# Minibinder mutations against a Lactobacillus transcription regulator

Target, a transcription regulator from Lactobacillus (possibly one domain of it): MNFTQLNTFITVVETGSFQKAAATQYISQRAVSQSIGKLENELGFKLFERGKNKISITSQGQEFFLKTKEILHSFSVEINSLRHEAATTYQELKVGYFSPFEGALLLQKIFDANQKQPELKIKITEESIEHLISDVSLGILDLAFILDYGEQEFLTKNLTNKSIFQSKMVIGVSKLNPLSSGSVFPLTALKEKPILYYGPEKTNYLKHAFLATLPEAYQNLPVARISTIEQMQILVSSNQANAYYPDGLLQPTNSTNEKIKYLPLEGNNSAQNYHVQAIYQKKTEKKKLIQQFLS

Starting minibinder: MSEEDKKDIRMLFMLLRFLFYMMENGDDSDIEEYTDIAKVYLHVLKRLYEEGAISEETYKDLREKGYDLFIEFLRKNQ

Predicted complex (target, then binder):
């Protein structure tokens, strides 16, 4: 069932006629009858009893009518409230990001934006890359920063993007691990320990992205999400796991980081290229504000 | 559970049924309506969680379901 079918049903009840409802909605009486029939089939009961020249609502139809009016009214209140909030927050920018790693980049953008516009309100949210794409597509976020890595699709038809940073993904390995003495992380060594990546919530994007950069023989690696950077750094530094990290966004000084060696992965270096992409709606009313924020 | 919470729960499940129905039967002309339904679904769901009417586990499950349906619809119809 959908809103069109329910609105057609309500109009038939309120006008008392399929013909009048059809006229009200600028459709044929056959289209109204078909819409009601599809709704009845989905509900598993009749909404109307059809007599000679008059249609009578059933008792189940009457109950459904009252419930449906309540829900449609409540929905209308909610969507109008959301649209009003969007209009009154025109000088507000809702920004999503995918990890603490690009947080420093975001902080610099926010700082610079507020120097130019001290009254600009910036709201930030950390989410999985999938949720960031969804929230920008829904208009819940004005823009988001995502990791474009491993040839993973991240654009829908209504979105556009701008690359704001690029570098390479690297493998973090404990300084306790003999591999830390080398200049590259051997591809075969990926099978030796759990491989961690940071994600604030359940996600498959980064796991699929990483696996997509690897030969077929490495598709069954023990790749696992961890939701806390501090715990990830503890497990890596203590040589209980390896992890992959966005080089160029790592903080230079952290006691846990000083116990981790960051090595390029053996093989095709271009496969480990990443971009931080700012994504936003093509038809956003905040396009100038977003472009200034990103500049 | 308050009467407002019960009303919100009824609306939430109705909107979830709409998302499933339109996923099966909708096309690119439905994108704006589908977007509005998904936005209200997620907003009401978050309100129910913040008011303590649903558990964190239930909130996360239903949020994930809403996101998955919305993105799948966009990809099928763009």
């Amino acid at each position: 069932m959908n809103f069109t079918q329910l609105n057609t049903f309500i109009t038939v009840v309120e006008t008392g006629s399929f013909q009048k409802a059809a006229a009200t909605q600028y459709i044929s009486q056959r289209a109204v009858s078909q819409s009601i029939g599809k709704l009845e089939n989905e509900l598993g009961f009749k909404l109307f009893e059809r007599g000679k020249n008059k249609i009578s609502i059933t008792s189940q139809g009457q109950e459904f009518f009252l419930k449906t009016k309540e829900i449609l009214h409540s929905f209308s209140v909610e969507i109008n409230s959301l649209r009003h909030e969007a209009a009154t927050t025109y000088q507000e920018l809702k920004v999503g990001y995918f990890s603490p790693f690009e947080g420093a980049l975001l902080l610099q953008k926010i700082f610079d934006a507020n120097q130019k516009q001290p009254e600009l309100k910036i709201k930030i949210t950390e989410e999985s890359i999938e949720h960031l794409i969804s929230d920008v597509s829904l208009g819940i976020l004005d823009l988001a920063f995502i990791l474009d890595y491993g040839e993973q699709e991240f654009l829908t038809k209504n979105l556009t993007n701008k690359s704001i940073f690029q570098s390479k993904m690297v493998i973090g390995v404990s300084k306790l691990n003999p591999l830390s003495s080398g200049s590259v992380f051997p591809l075969t060594a990926l099978k030796e320990k759990p491989i961690l990546y940071y994600g604030p919530e359940k996600t498959n994007y980064l796991k699929h992205a990483f696996l997509a950069t690897l030969p077929e023989a490495y598709q069954n690696l023990p790749v696992a999400r961890i939701s806390t950077i501090e715990q990830m750094q503890i497990l890596v530094s203590s040589n209980q796991a390896n992890a992959y990290y966005p080089d160029g966004l790592l903080q230079p000084t952290n006691s846990t980081n000083e116990k981790i060696k960051y090595l390029p992965l053996e093989g095709n270096n271009s496969a480990q290229n990443y971009h931080v992409q700012a994504i936003y709606q093509k038809k956003t009313e905040k396009k100038k504000l977003i472009q200034q924020f990103l500049s | 559970m308050s009467e407002e919470d019960k009303k919100d729960i009824r609306m939430l499940f109705m909107l979830l049924r709409f998302l499933f129905y339109m996923m099966e039967n909708g096309d690119d002309s439905d994108i704006e309506e589908y977007t509005d339904i998904a936005k209200v679904y997620l907003h009401v769901l978050k309100r129910l969680y913040e008011e303590g009417a649903i558990s964190e586990e239930t909130y996360k499950d239903l949020r994930e379901k809403g996101y998955d349906l919305f993105i799948e619809f966009l990809r099928k119809n763009q």

All structures here are computed models of binder and target, and all binding outcomes are predictions rather than measurements.

## Design 1: F70Y

F70Y brings no predicted change in binding from the parent sequence, the best design so far. Phe70, on binder helix 3, rests against target Ser134, Ser137 and Leu138. Tyrosine adds a hydrogen bond to the Ser137 backbone but loses Ser134, apparently an even trade. Phe70 stays.

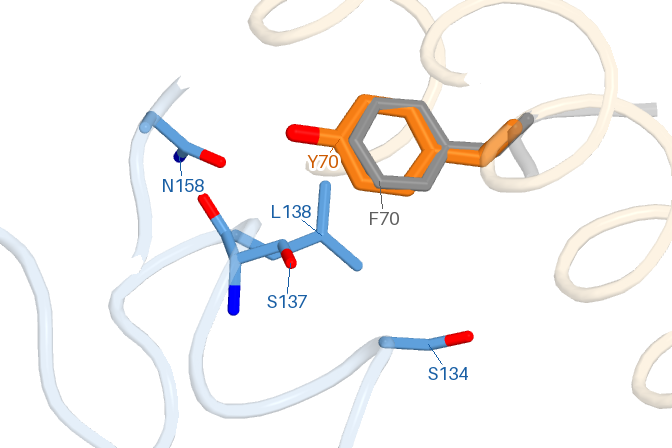
F70Y near target Ser134, Ser137 and Leu138, with the old side chain gray, the new one orange and target residues blue. Each close-up shows one of several predicted models, with close polar atoms joined by dashes; the text goes by what most predictions agree on, which may be fewer bonds.

## Design 2: I31F and K39R

With I31F and K39R, both on helix 2, the model suggests a better binder than the parent sequence. Ile31 has no consistent target contact, whereas the larger Phe31 reaches target Asn158. Lys39 lies against target Leu138, and Arg39 against Leu82 instead. Elsewhere, binder Ile71 moves from target Ser134 to Glu130, and binder Glu64 loses its hydrogen bond to His131.

The added aromatic surface may help, as may arginine's broad tip, but the pair cannot be separated here. Both mutations enter the parent sequence.

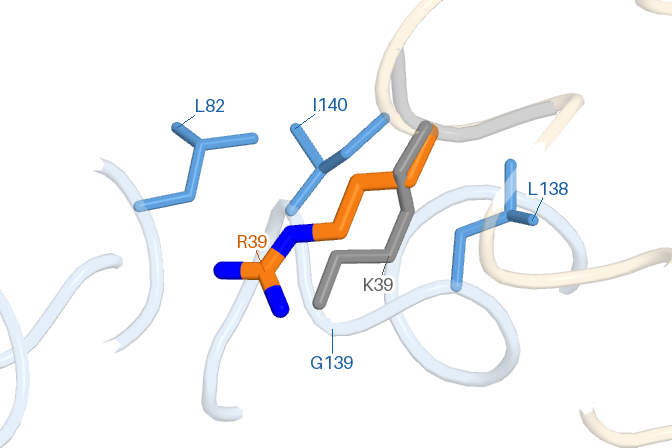
K39R beside target Leu82, Leu138 and Ile140.

## Design 3: R10G and L15Y

With R10G and L15Y on helix 1, the modelled binder plausibly holds the target about as well as before. Glycine removes the salt bridge from Arg10 to target Glu70, while Tyr15 meets target Phe75 just as Leu15 does. The salt bridge may be dispensable, although the two effects could also cancel. Neither mutation is kept.

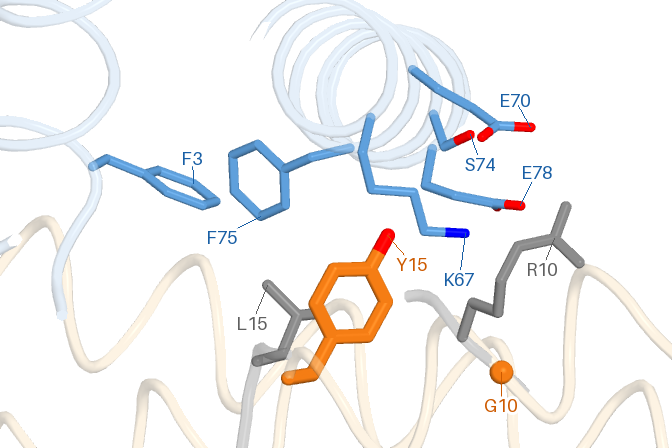
R10G and L15Y with target Glu70, Ser74, Phe75 and Glu78.

## Design 4: R63N

R63N is predicted to be neutral for binding. Arg63, on helix 3, forms salt bridges with target Glu127 and Glu201, while the short, uncharged asparagine makes no lasting contact. These bridges probably contribute little, as is common when water competes for the charges. The parent sequence keeps Arg63.

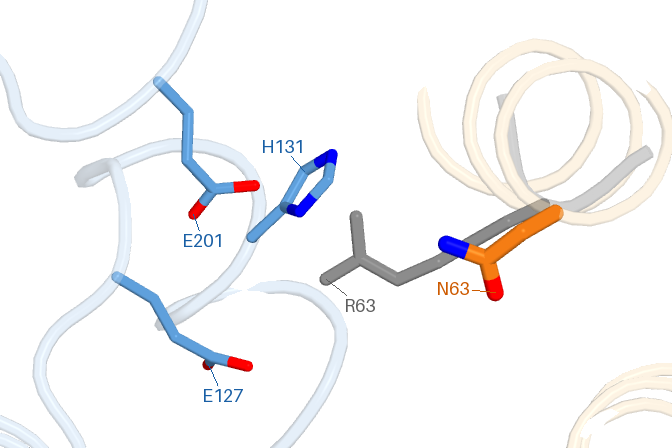
R63N near target Glu127, His131 and Glu201.

## Design 5: E33R and R47Q

Relative to the parent sequence, E33R and R47Q together seem to disfavor complex formation in the model. Both lie on helix 2. Glu33 touches target Phe3 and hydrogen-bonds to its backbone, while Arg33 keeps only the side-on contact. Arg47 forms a salt bridge with target Glu78, which Gln47 only grazes.

Phe3 sits at the start of a helix, where free backbone NH groups generally suit an acidic partner. Losing that pairing, the Glu78 bridge or both could explain the decline. The pair is dropped.

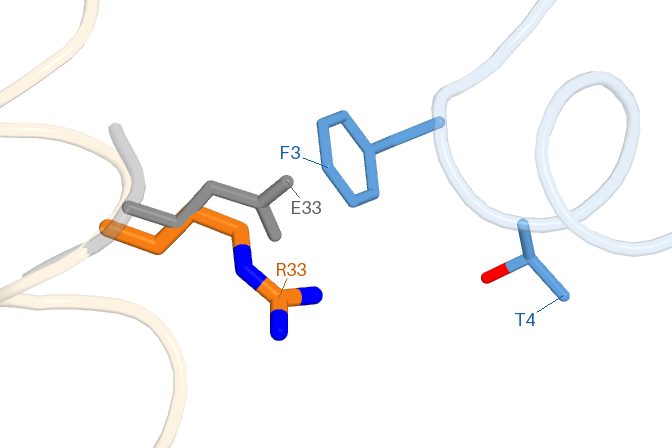
E33R beside target Phe3 and Thr4.

## Design 6: Y67L

Predicted binding decreases with Y67L. On helix 3, Tyr67 spreads across target His131, Ser134 and Asp135 and hydrogen-bonds to Asp135. Leucine retains only His131. Binder Arg63 picks up a salt bridge to Asp135 and Asp68 a hydrogen bond to His131, but these do not compensate, and binder Arg39 comes close to the like charge of target Arg83. This polar patch appears to suit a broad ring with a hydroxyl, so Tyr67 stays.

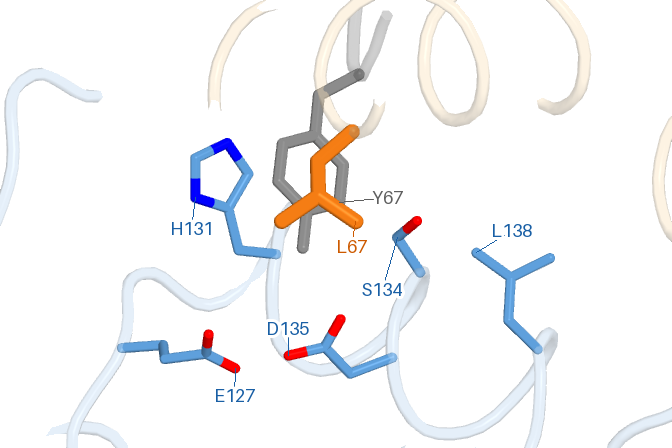
Y67L facing target His131, Ser134 and Asp135.

## Design 7: R17N

R17N is expected to bind on par with the parent sequence. Arg17, on helix 1, only brushes target Met1 and Glu42, and asparagine falls out of regular contact. There seems to be little to lose at this position, and the mutation is not adopted.

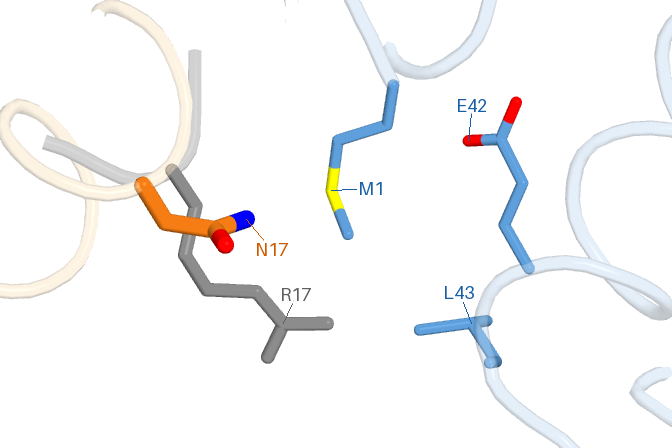
R17N near target Met1, Glu42 and Leu43.

## Design 8: K7M

With K7M in place, computed binding is much the same. Lys7, on helix 1, leans on target Glu70, and methionine extends that contact to Ile71 and Ser74. Meanwhile binder Arg10 loses its bridge to Glu70 and Met14 leaves target Met1, which may offset the gain. Lys7 stays.

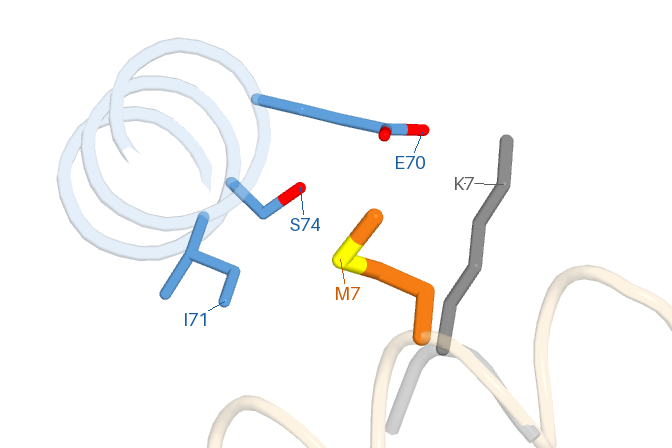
K7M against target Glu70, Ile71 and Ser74.

## Design 9: N77H

The predicted effect of N77H on binding is neutral. Asn77, at the end of helix 3, has only a glancing contact with target Lys157, and histidine makes no stable one. The position appears too peripheral to matter, and the parent sequence is unchanged.

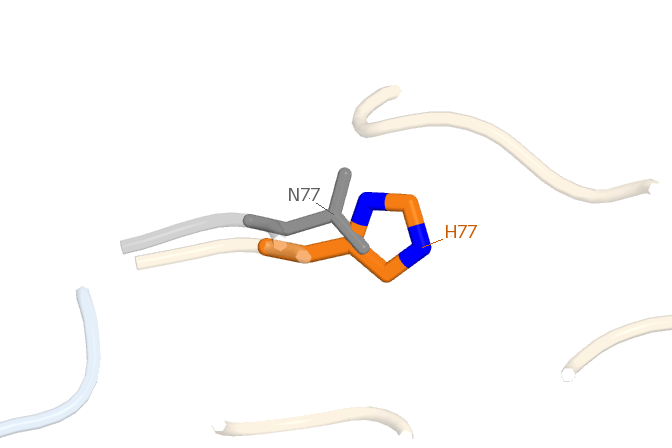
N77H, with no target residue close enough to be drawn.

## Design 10: R39E

R39E is predicted to disfavor complex formation. Glutamate keeps the contact that Arg39 makes with target Leu82 and adds a salt bridge to Arg83, while binder Glu64 regains its hydrogen bond to His131. These contacts do not explain the decline, but they show that a new charge pair is no guarantee of improvement. Arg39 is retained.

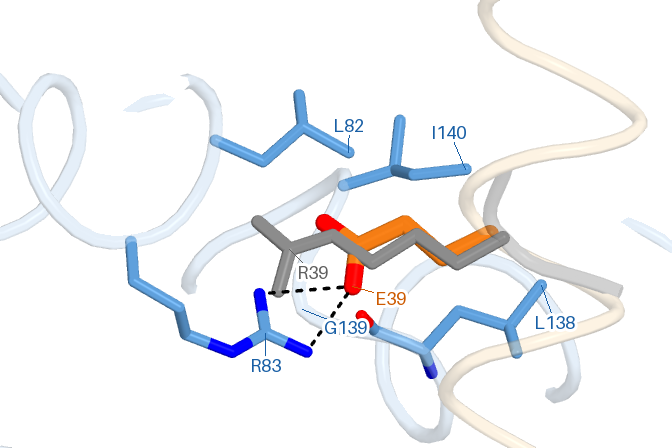
R39E among target Leu82, Arg83, Leu138 and Ile140.

## Design 11: F70Q

F70Q produces no appreciable change in predicted binding. Glutamine keeps phenylalanine's contacts with target Ser134 and Leu138 but gives up Ser137, which binder Leu74 now touches. Binder Gln78 also reaches target Glu153. As with tyrosine, the site accepts a more polar side chain, and a ring does not seem essential. Phe70 stays.

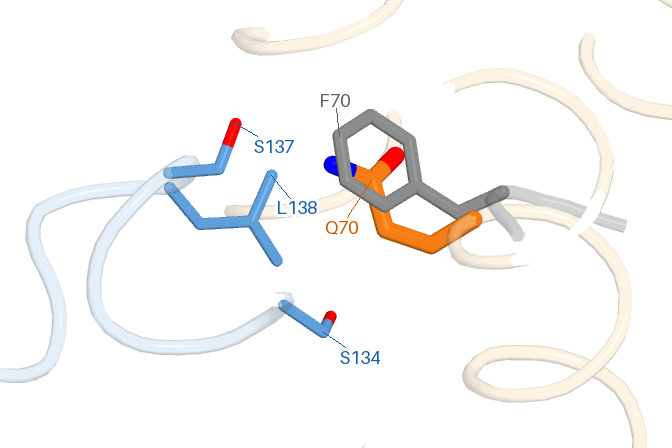
F70Q beside target Ser134, Ser137 and Leu138.

## Design 12: I37A

I37A is likely a better binder than the parent sequence, according to the model. Ile37, on helix 2, presses against target Phe3 and Phe75, which alanine scarcely reaches. Helix 1 contacts shift as well: binder Met11 trades target Phe75 for Glu70, Leu15 gains Ser74, and Phe18 gains Ile71. The salt bridge from binder Arg10 to Glu70 disappears, but so does the like-charge approach of binder Asp8 to target Glu78.

One reading is that the branched isoleucine crowds the two rings, and that removing its bulk lets the binder settle more comfortably. Alanine also favors helices. I37A joins the parent sequence.

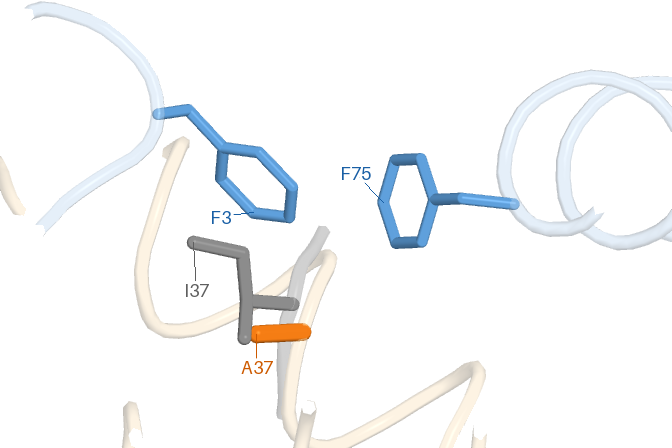
I37A next to target Phe3 and Phe75.

## Design 13: F70Y

With F70Y on the updated parent sequence, the binder plausibly binds the same, as modelled. This time tyrosine keeps phenylalanine's contacts with target Ser134, Ser137 and Leu138 and adds a hydrogen bond to Ser137. Even without a lost contact, the bond brings no clear benefit, perhaps because it only replaces bonds to water. The mutation is not kept.

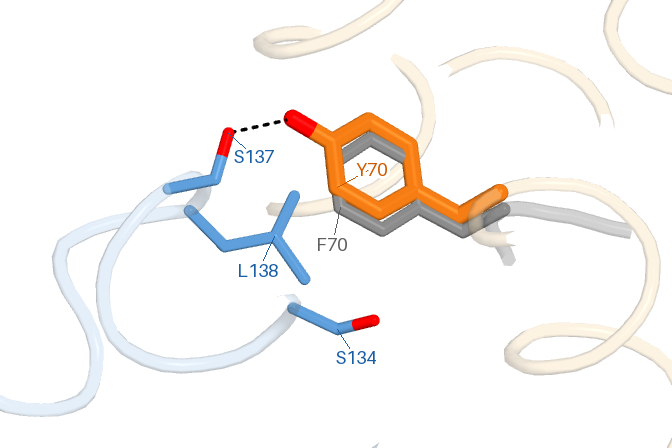
F70Y with target Ser134, Ser137 and Leu138.

## Design 14: F18I and F70Y

F18I combined with F70Y is computed to be neutral for binding. Phe18, on helix 1, sits among target Phe3, Leu6 and Ile71, whereas Ile18 meets Met1, Asn2 and Phe3. Tyr70 again adds its bond to Ser137. Helix 1 partly reverts, restoring both the Arg10 bridge to target Glu70 and the repulsive approach of Asp8 to target Glu78.

Since F70Y alone is neutral, position 18 probably tolerates a smaller hydrophobic residue. Neither mutation is carried forward.

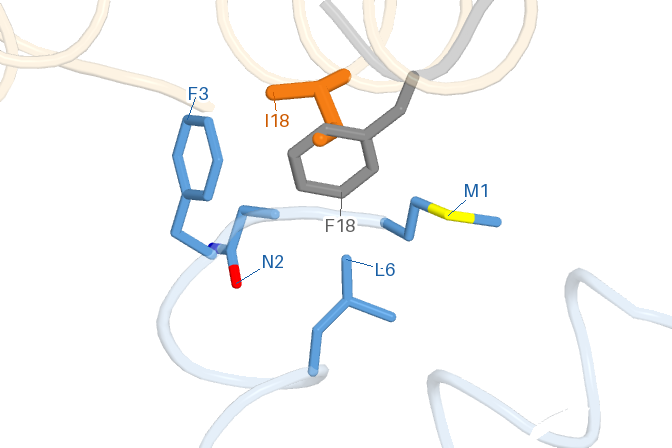
F18I near target Met1, Asn2, Phe3 and Leu6, with the old binder laid onto the new pose.

## Design 15: I71F

I71F seems to leave modelled complex formation unaffected. Ile71, on helix 3, contacts target Glu130, and phenylalanine additionally reaches Ile133. The extra hydrophobic contact apparently adds little, so Ile71 stays.

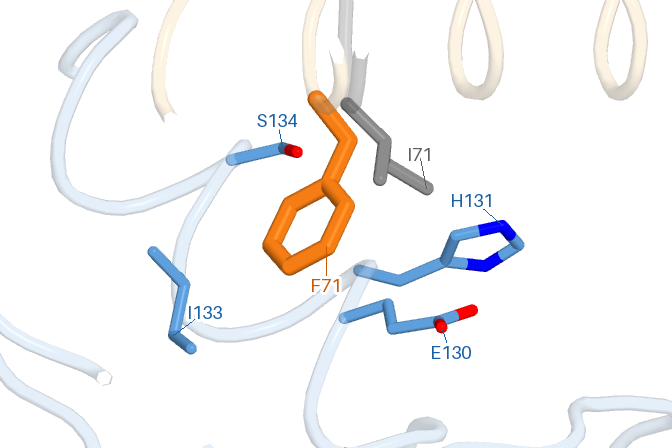
I71F beside target Glu130 and Ile133.

## The resulting binder

The best design is design 12, which carries I31F, I37A and K39R. It is predicted to bind far better than the starting minibinder, and its interface is modelled with confidence.

Final sequence: MSEEDKKDIRMLFMLLRFLFYMMENGDDSDFEEYTDAARVYLHVLKRLYEEGAISEETYKDLREKGYDLFIEFLRKNQ

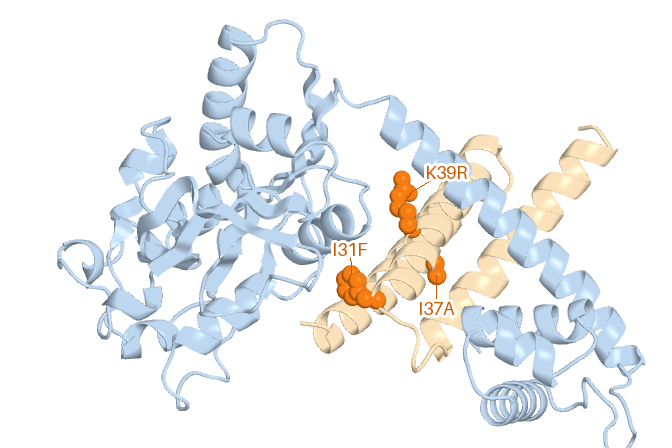
The whole final complex, with the target pale blue, the binder pale orange and side chains that differ from the start as orange spheres.

## What this target wants from a binder

The predictions favor hydrophobic cover for target Phe3, Leu6, Ile71, Phe75 and Ile79, supplied by binder Leu15, Phe18, Leu19, Met22 and Val40. Within that patch, they prefer a small residue at binder position 37.

On helix 3, they favor tyrosine at position 67, spanning target His131, Ser134 and Asp135. On helix 2, they favor Phe31 and Arg39, introduced together. In the final model, Phe31 lies against target Lys157 and Asn158, while Arg39 runs along Leu82, Leu138 and Ile140 and hydrogen-bonds to the Leu138 backbone. Glu33, bonded to the target Phe3 backbone, and Arg47, paired with target Glu78, are also worth keeping, though they are only tested jointly.

Binder positions 7, 17, 63, 70, 71 and 77 accept the substitutions tried without predicted benefit. The models argue against leucine at 67, glutamate at 39, the bulk of isoleucine at 37 and the combination of Arg33 with Gln47, and against assuming that an extra contact means tighter binding.